# A minibinder against an HPt domain

The binder covers a mostly helical surface of an HPt domain-containing protein from Pseudomonadota. Leucines, a valine and a loop methionine offer nonpolar contacts there, alongside a stretch of small residues and several acidic side chains. The binder is a helical miniprotein of 75 residues.

Target sequence: MDDIYRMGVPRPSTPAMDLEVLESLFSMGGDELRAELCAQLITDFKRIAAELDSEEGSKIARAAHELKGLAATVGAARLADMARSVDQVAEGMAAPALIVVTRPLRSEIDTVLYHLKQAATGGPDARAPGKTPEA

Starting binder sequence: PTRLERYAHVVRAARANLDFSPRLRRLLARVLSAYIEEADRLPAAAAGEPPTPRTREIERRRREFIRQRARVLAQ

Predicted structure:
């Protein structure tokens, strides 16, 4: 079995989403703030994904820089690491190379958007797989 | 772990990127204000009493949240 050598598999310590971070972000301030925050995060992620269609390396770098902080805020460490790498290199790239580096970035944004949309519609079940520590 | 500990991690992880949209900054400031209010309601050392490890940690996190709110709003 060659599972240990699978290409593109994230390191075991870098999950796509830290759902405890996401829960912490959304659990303070009441339901109205949570809804506004979640909606704004979805809006900002979608805007950044559209900005990653640019042919200009400087615009890609600026989008990646914002994406890095946004991803960290929601507990998407894998996306944040990918965005950091693109932020560091995109300004010097020609458009064909930009397409290569932004494609996996946009795919990971879709993964994070899926989790955000589930958190907006799913309530407690989307958050915790059946355990809440007792006080 | 408490909500204060988890959110402090999120805010520290976001420190390196200060380029949030204006509306997101205001929403995050409201979240940080909620954490500051929660910290203000927790037990603190009374006047004249030496701080305990718990009250010291509560005050440290409160100051950290205030600093982070100021940074978020200054962007």
């Amino acid at each position: 079995m060659d599972d240990i050598y699978r290409m593109g598999v994230p390191r075991p310590s870098t999950p796509a989403m830290d759902l405890e971070v996401l829960e912490s972000l959304f659990s303070m301030g009441g339901d109205e703030l949570r809804a506004e925050l979640c909606a704004q995060l979805i809006t900002d992620f979608k805007r950044i994904a559209a900005e990653l269609d640019s042919e200009e390396g400087s615009k890609i770098a600026r989008a990646a820089h914002e994406l890095k902080g946004l991803a960290a805020t929601v507990g998407a460490a894998r996306l944040a690491d990918m965005a950091r790498s693109v932020d560091q290199v995109a300004e010097g790239m020609a458009a064909p190379a930009l397409i290569v580096v932004t494609r996996p970035l946009r795919s990971e944004i879709d993964t994070v958007l899926y989790h955000l949309k589930q958190a907006a519609t799913g309530g407690p079940d989307a958050r915790a797989p059946g355990k809440t520590p007792e006080a | 772990p408490t909500r204060l500990e988890r959110y402090a991690h999120v805010v520290r992880a976001a420190r390196a990127n200060l380029d949030f949209s204006p509306r997101l900054r205001r929403l995050l400031a409201r979240v940080l204000s909620a954490y500051i209010e929660e910290a203000d309601r927790l037990p603190a050392a009374a006047a004249g009493e030496p701080p305990t490890p718990r009250t010291r940690e509560i005050e440290r996190r409160r100051r950290e949240f205030i600093r982070q709110r100021a940074r978020v709003l200054a962007q």

All structures and changes in binding described here are computational predictions, not experimental observations. Each round makes one or more substitutions in the working design, the best variant so far, and is judged against it.

## The two contact helices and their connecting loop

Round 1 makes L28M in helix 2 of the binder, where Leu28 only grazes target Leu25, Leu37 and Thr73. Predicted binding is essentially unchanged. The methionine rests against target Leu25 and Thr73, while binder Phe20 loses contact with target Gly69 and Leu70. Gains and losses may cancel, and the leucine stays.

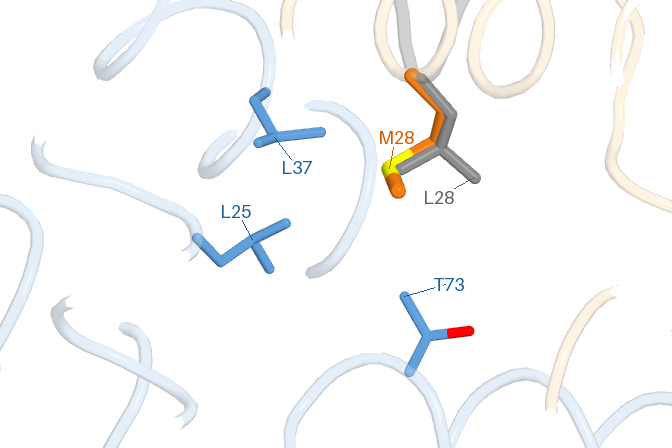
L28M beside target Leu25, Leu37 and Thr73, with the old side chain in gray, the new one in orange and target residues in blue. Only one of the repeated predictions is pictured each time, with dashes for its possible hydrogen bonds; some don't hold up in repeat predictions, and the text doesn't count them.

Round 2 tests N17M in the binder's loop. Asn17 hydrogen-bonds to the backbone of target Glu66 and lies against Gly69. The variant performs about as well as the working design in silico and is set aside. Met17 meets target Thr73 instead, apparently an even trade.

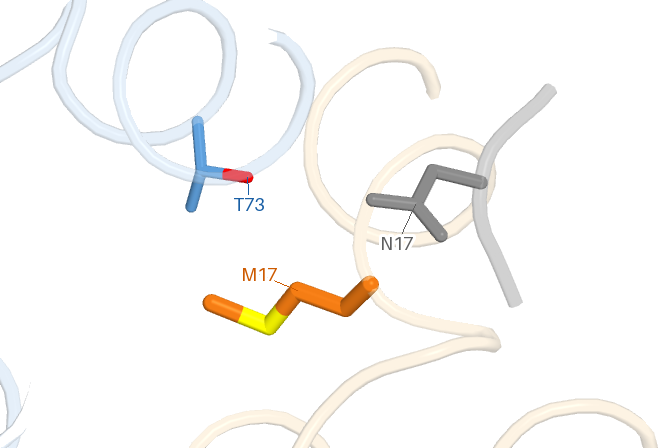
N17M near target Thr73, with the old binder laid onto the new pose.

In round 3, R6I replaces a helix 1 arginine that leans on target Ser24. Predicted binding holds steady, and Arg6 remains. The shorter isoleucine only brushes Ser24, which suggests that close packing here contributes little.

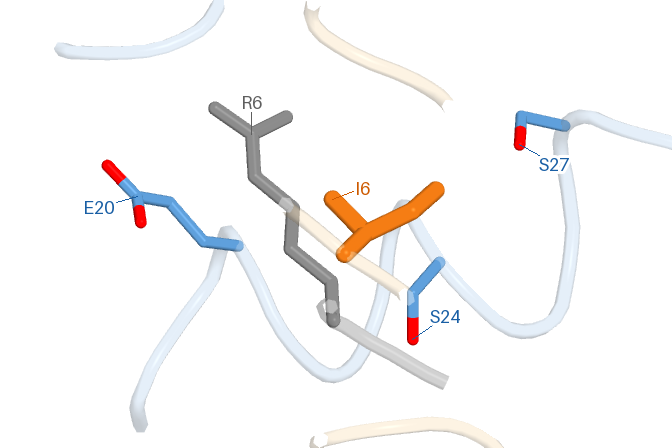
R6I with target Glu20, Ser24 and Ser27.

Round 4 brings A34Y to helix 2, where Ala34 touches target Met28. The variant is expected to bind about equally well, so alanine is retained. The tyrosine spreads across target Met28, Gly29 and Leu33, but covering more surface brings no evident benefit.

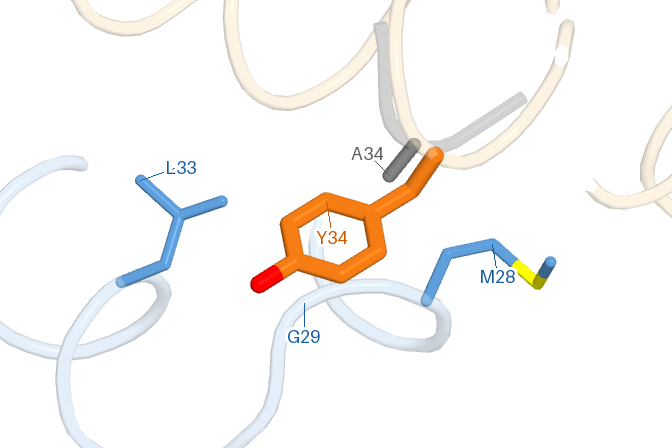
A34Y with target Met28, Gly29 and Leu33.

Round 5 returns to binder Arg6 and its contact with target Ser24, this time with R6M. Predicted binding is again unchanged, as is the working design. Methionine scarcely reaches Ser24, although binder Tyr35 now packs against that serine. With both nonpolar replacements tolerated, the positive charge at position 6 seems dispensable.

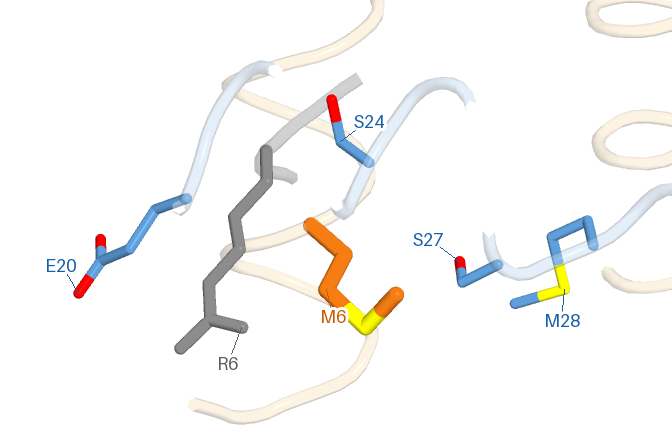
R6M with target Glu20, Ser24, Ser27 and Met28.

Round 6 combines A13G and L28Q. Binder Ala13, in helix 1, lightly touches target Ala72, while binder Leu28 skims target Leu25, Leu37 and Thr73. The pair underperforms badly in silico and is dropped. No reliable bound arrangement emerges. Glycine may loosen the helix, and glutamine may be too polar beside the target's leucines, but the two effects cannot be separated.

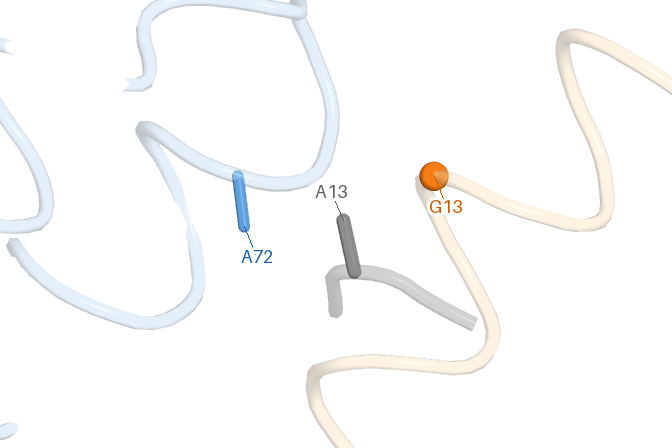
A13G beside target Ala72.

Round 7 tries L27F in helix 2, where Leu27 nestles among target Glu36, Leu37 and Gln40. Predicted binding is greatly reduced, and leucine is kept. The variant cannot be placed on the target with confidence. A plausible reason is that the space suits a branched aliphatic side chain but cannot take a larger, rigid ring.

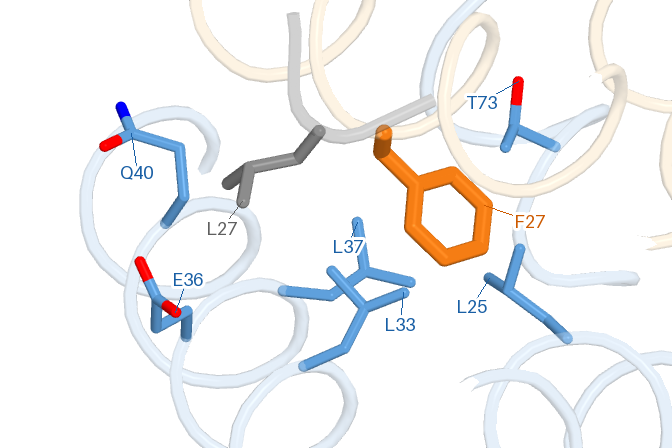
L27F laid onto the earlier design's pose, among target Leu25, Leu33, Glu36, Leu37, Gln40 and Thr73.

Round 8 makes N17A, replacing the loop asparagine that contacts target Gly69 and hydrogen-bonds to the Glu66 backbone. This variant outperforms the working design by a wide margin in silico and takes its place. Ala17 has no lasting contact with the target, so direct contacts do not explain the gain. Since methionine made no difference here, small size may be what helps, perhaps by letting the loop settle more comfortably.

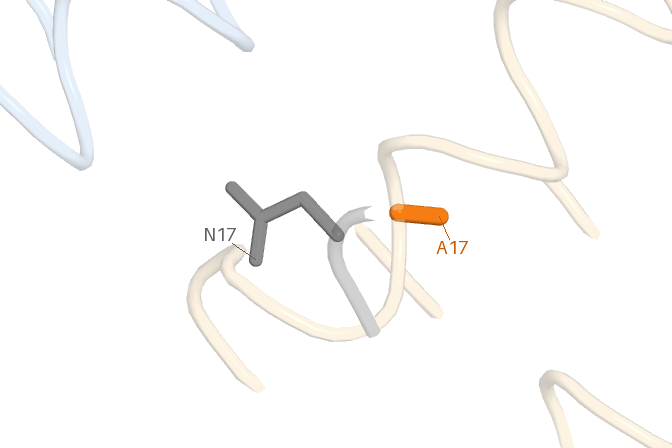
N17A with the old binder laid onto the new pose and no target residue close enough to draw.

Round 9 pairs V10S with L24Y. Binder Val10 sits against target Ser24, and binder Leu24 against target Gln40 and Leu41. The result is expected to be a much weaker binder and is discarded. There is no dependable model of its complex. Tyrosine could crowd the leucine's site, or serine could weaken helix 1 and its packing, and either or both may be responsible.

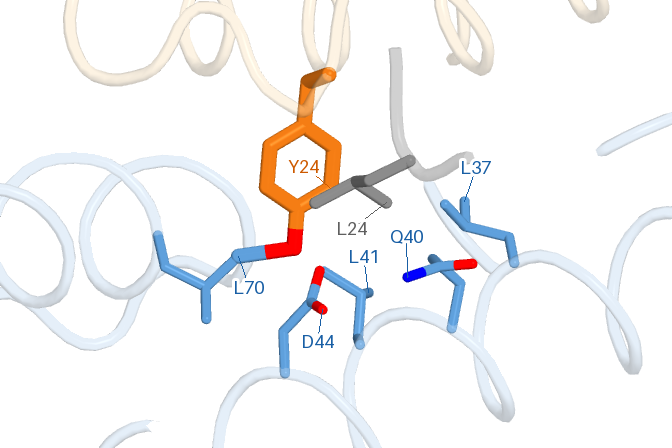
L24Y among target Leu37, Gln40, Leu41, Asp44 and Leu70.

## The loop facing target Gly69 and Leu70

Round 10 applies F20K to the binder phenylalanine that lies over target Gly69 and Leu70. Predicted binding is sharply reduced, so the substitution is not kept. Lys20 forms a salt bridge with target Glu66 but also comes near the positive charge of target Arg47. The binder shifts, and its Arg6 and His9 leave target Ser24. Repulsion and the altered fit probably outweigh the salt bridge.

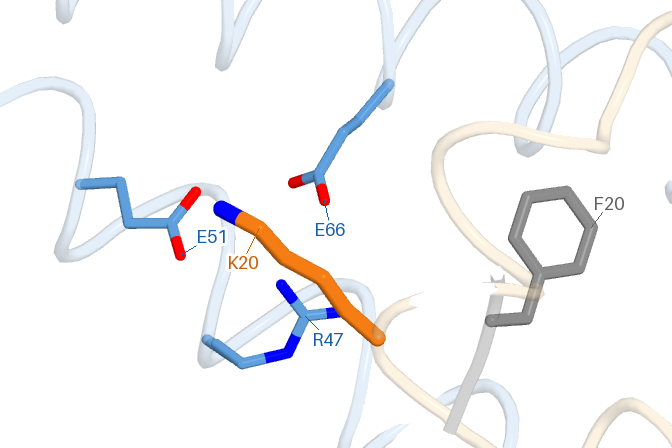
F20K with target Arg47, Glu51 and Glu66, the old binder laid onto the new pose.

Round 11 replaces the same ring over Gly69 and Leu70 through F20S. The variant underperforms in silico, though less severely than the lysine, and Phe20 stays. Ser20 just reaches target Glu66, and among other rearrangements binder Tyr35 loses its hydrogen bond to the backbone of target Ser24. A polar side chain may be a poor match for this largely nonpolar patch.

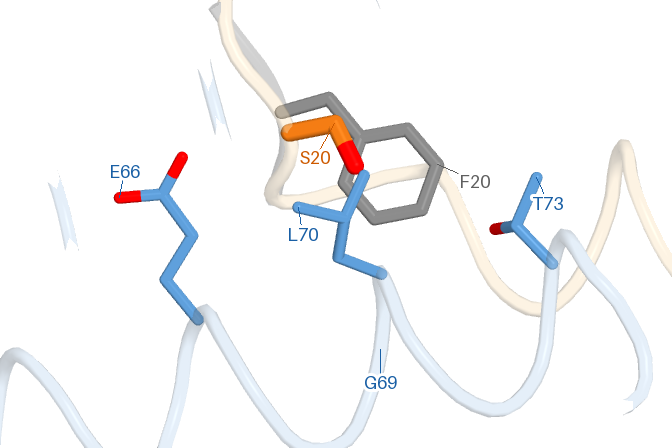
F20S with target Glu66, Gly69, Leu70 and Thr73.

## The periphery and the face of helix 2

Round 12 makes R61Y in helix 3, where Arg61 has no consistent contact with the target. Predicted binding is improved, and R61Y joins N17A in the working design. Tyr61 does not engage the target either, but helix 1 adjusts. Binder His9 hydrogen-bonds to target Glu20, the backbone of binder Ala13 bonds to target Thr73, and binder Arg6 and His9 come away from target Ser24. The effect is presumably indirect, perhaps through the way the binder's helices pack together.

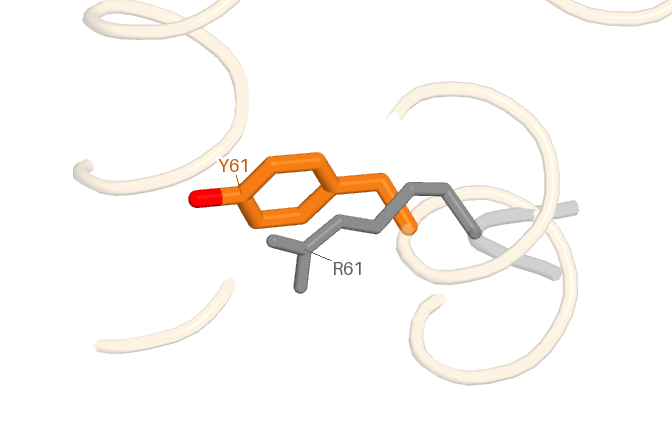
R61Y, with no target residue near enough to draw.

Round 13 tests L28H at a binder leucine that now only grazes target Leu25. A far weaker binder is predicted, and leucine is retained. Histidine makes glancing contact with target Leu25 and Thr73, the binder moves, and its His9 loses hold of target Glu20. Methionine was tolerated here, whereas histidine and the pair containing glutamine were not. The position therefore seems to need a nonpolar side chain, despite its light contacts.

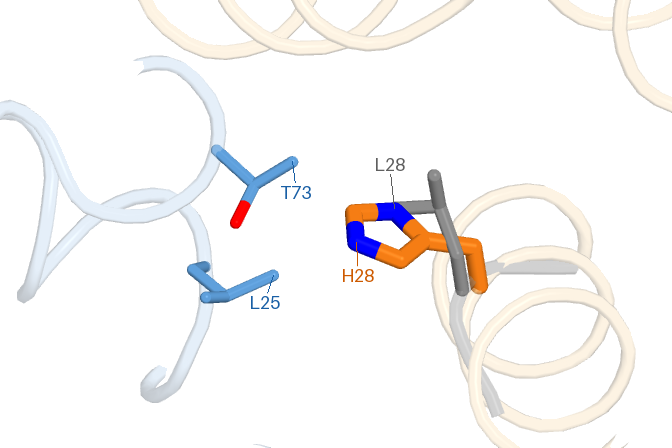
L28H beside target Leu25 and Thr73.

In round 14, V31M lengthens a helix 2 side chain that rests on target Leu33. The two designs are about level in silico, so valine stays. Met31 reaches target Leu25 instead, and exchanging one leucine partner for another probably preserves a similar hydrophobic contact.

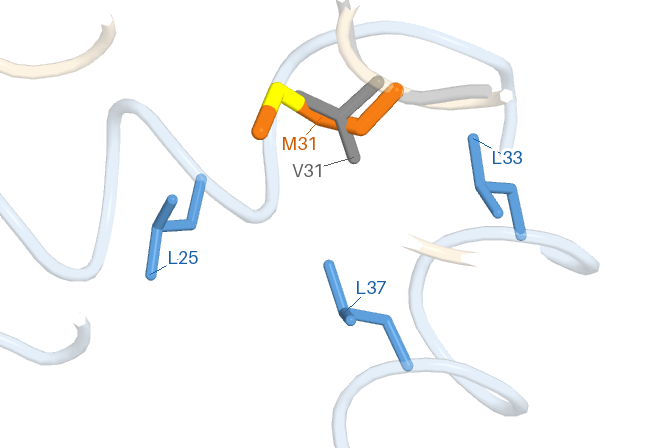
V31M with target Leu25, Leu33 and Leu37.

Round 15 makes P1S at the binder's N terminus, where proline touches target Glu20. Predicted binding hardly moves, and the substitution is left out. Ser1 has no stable partner on the target, which suggests that the terminal contact matters little.

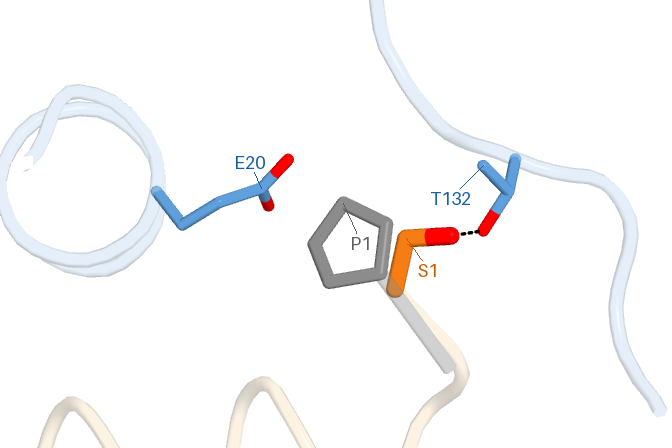
P1S with target Glu20 and Thr132.

Round 16 combines F20A and P43L. Binder Phe20 now covers target Gly69, Leu70 and Thr73, while Pro43, in helix 2, has no regular contact with the target. The pair outperforms the working design in silico, and both substitutions are carried forward. Neither new residue holds a contact with the target. Binder Arg6 regains target Ser24, while hydrogen bonds from binder His9 to target Glu20 and from the binder's Ala17 backbone to target Thr73 disappear.

These contacts do not account for the gain. Replacing a proline may steady helix 2, and nonpolar alanine may be accepted at position 20 where serine and lysine were not. Neither substitution is tested alone, so neither can take the credit.

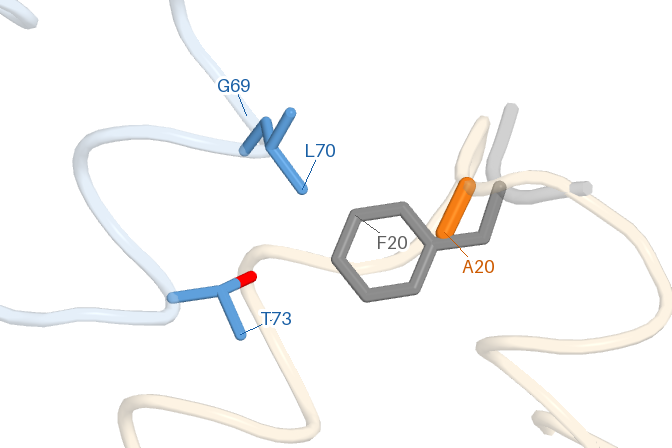
F20A with target Gly69, Leu70 and Thr73.

Round 17 repeats A34Y in this altered background, where binder Ala34 still touches target Met28. Predicted binding is about the same, and alanine remains. Tyrosine again spans target Met28, Gly29 and Leu33, while binder Arg23 loses its hydrogen bond to target Gln40. As in round 4, the site appears to have room for a ring without rewarding it.

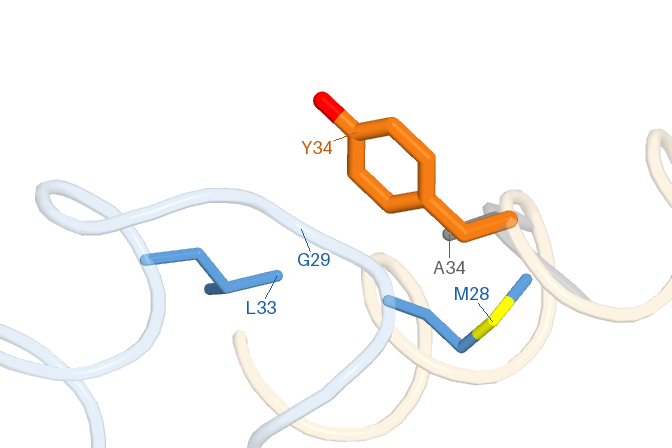
A34Y against target Met28, Gly29 and Leu33.

## The whole interface

The best design overall carries N17A, F20A, P43L and R61Y, and it is expected to be a much stronger binder than the starting sequence. Its interface is modelled with confidence, although none of the four substituted residues keeps a steady contact with the target.

Final binder sequence: PTRLERYAHVVRAARAALDASPRLRRLLARVLSAYIEEADRLLAAAAGEPPTPRTREIERYRREFIRQRARVLAQ

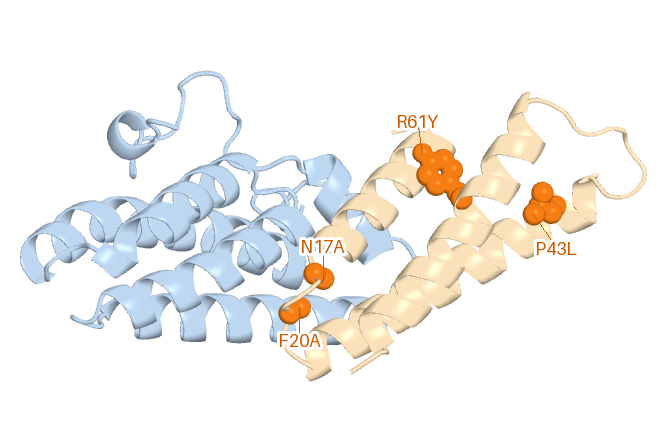
The final complex, with the target in pale blue, the binder in pale orange and the side chains that differ from the start as orange spheres.

The predictions favor an aliphatic face on helix 2. Binder Leu24 meets target Gln40 and Leu41, binder Leu27 fits among target Glu36, Leu37 and Gln40, and binder Val31 meets target Leu33. Further along, binder Ala34, Tyr35 and Glu38 gather around target Met28. Position 28 of the binder accepts leucine or methionine, position 31 valine or methionine, and position 34 alanine or tyrosine.

Polar contacts frame this face. Binder Arg23 and Arg30 form salt bridges with target Glu36, and binder Asp19 and Ser21 hydrogen-bond to target His65 and Asp44, respectively, although no round tests their importance. Helix 1 lays His9 and Val10 against target Glu20, Val21 and Ser24, and Ala13 and Ala16 against target Thr73 and Ala72. Binder positions 1 and 6 tolerate the replacements tried.

Elsewhere in the binder, the predictions favor a small alanine at 17, tyrosine at 61, and alanine at 20 together with leucine at 43. They disfavor phenylalanine at 27, histidine at 28, and lysine or serine at 20, as well as A13G paired with L28Q and V10S paired with L24Y. Against this target, the modelled designs fare best when they keep the leucines of helix 2 and carry small nonpolar side chains at loop positions 17 and 20.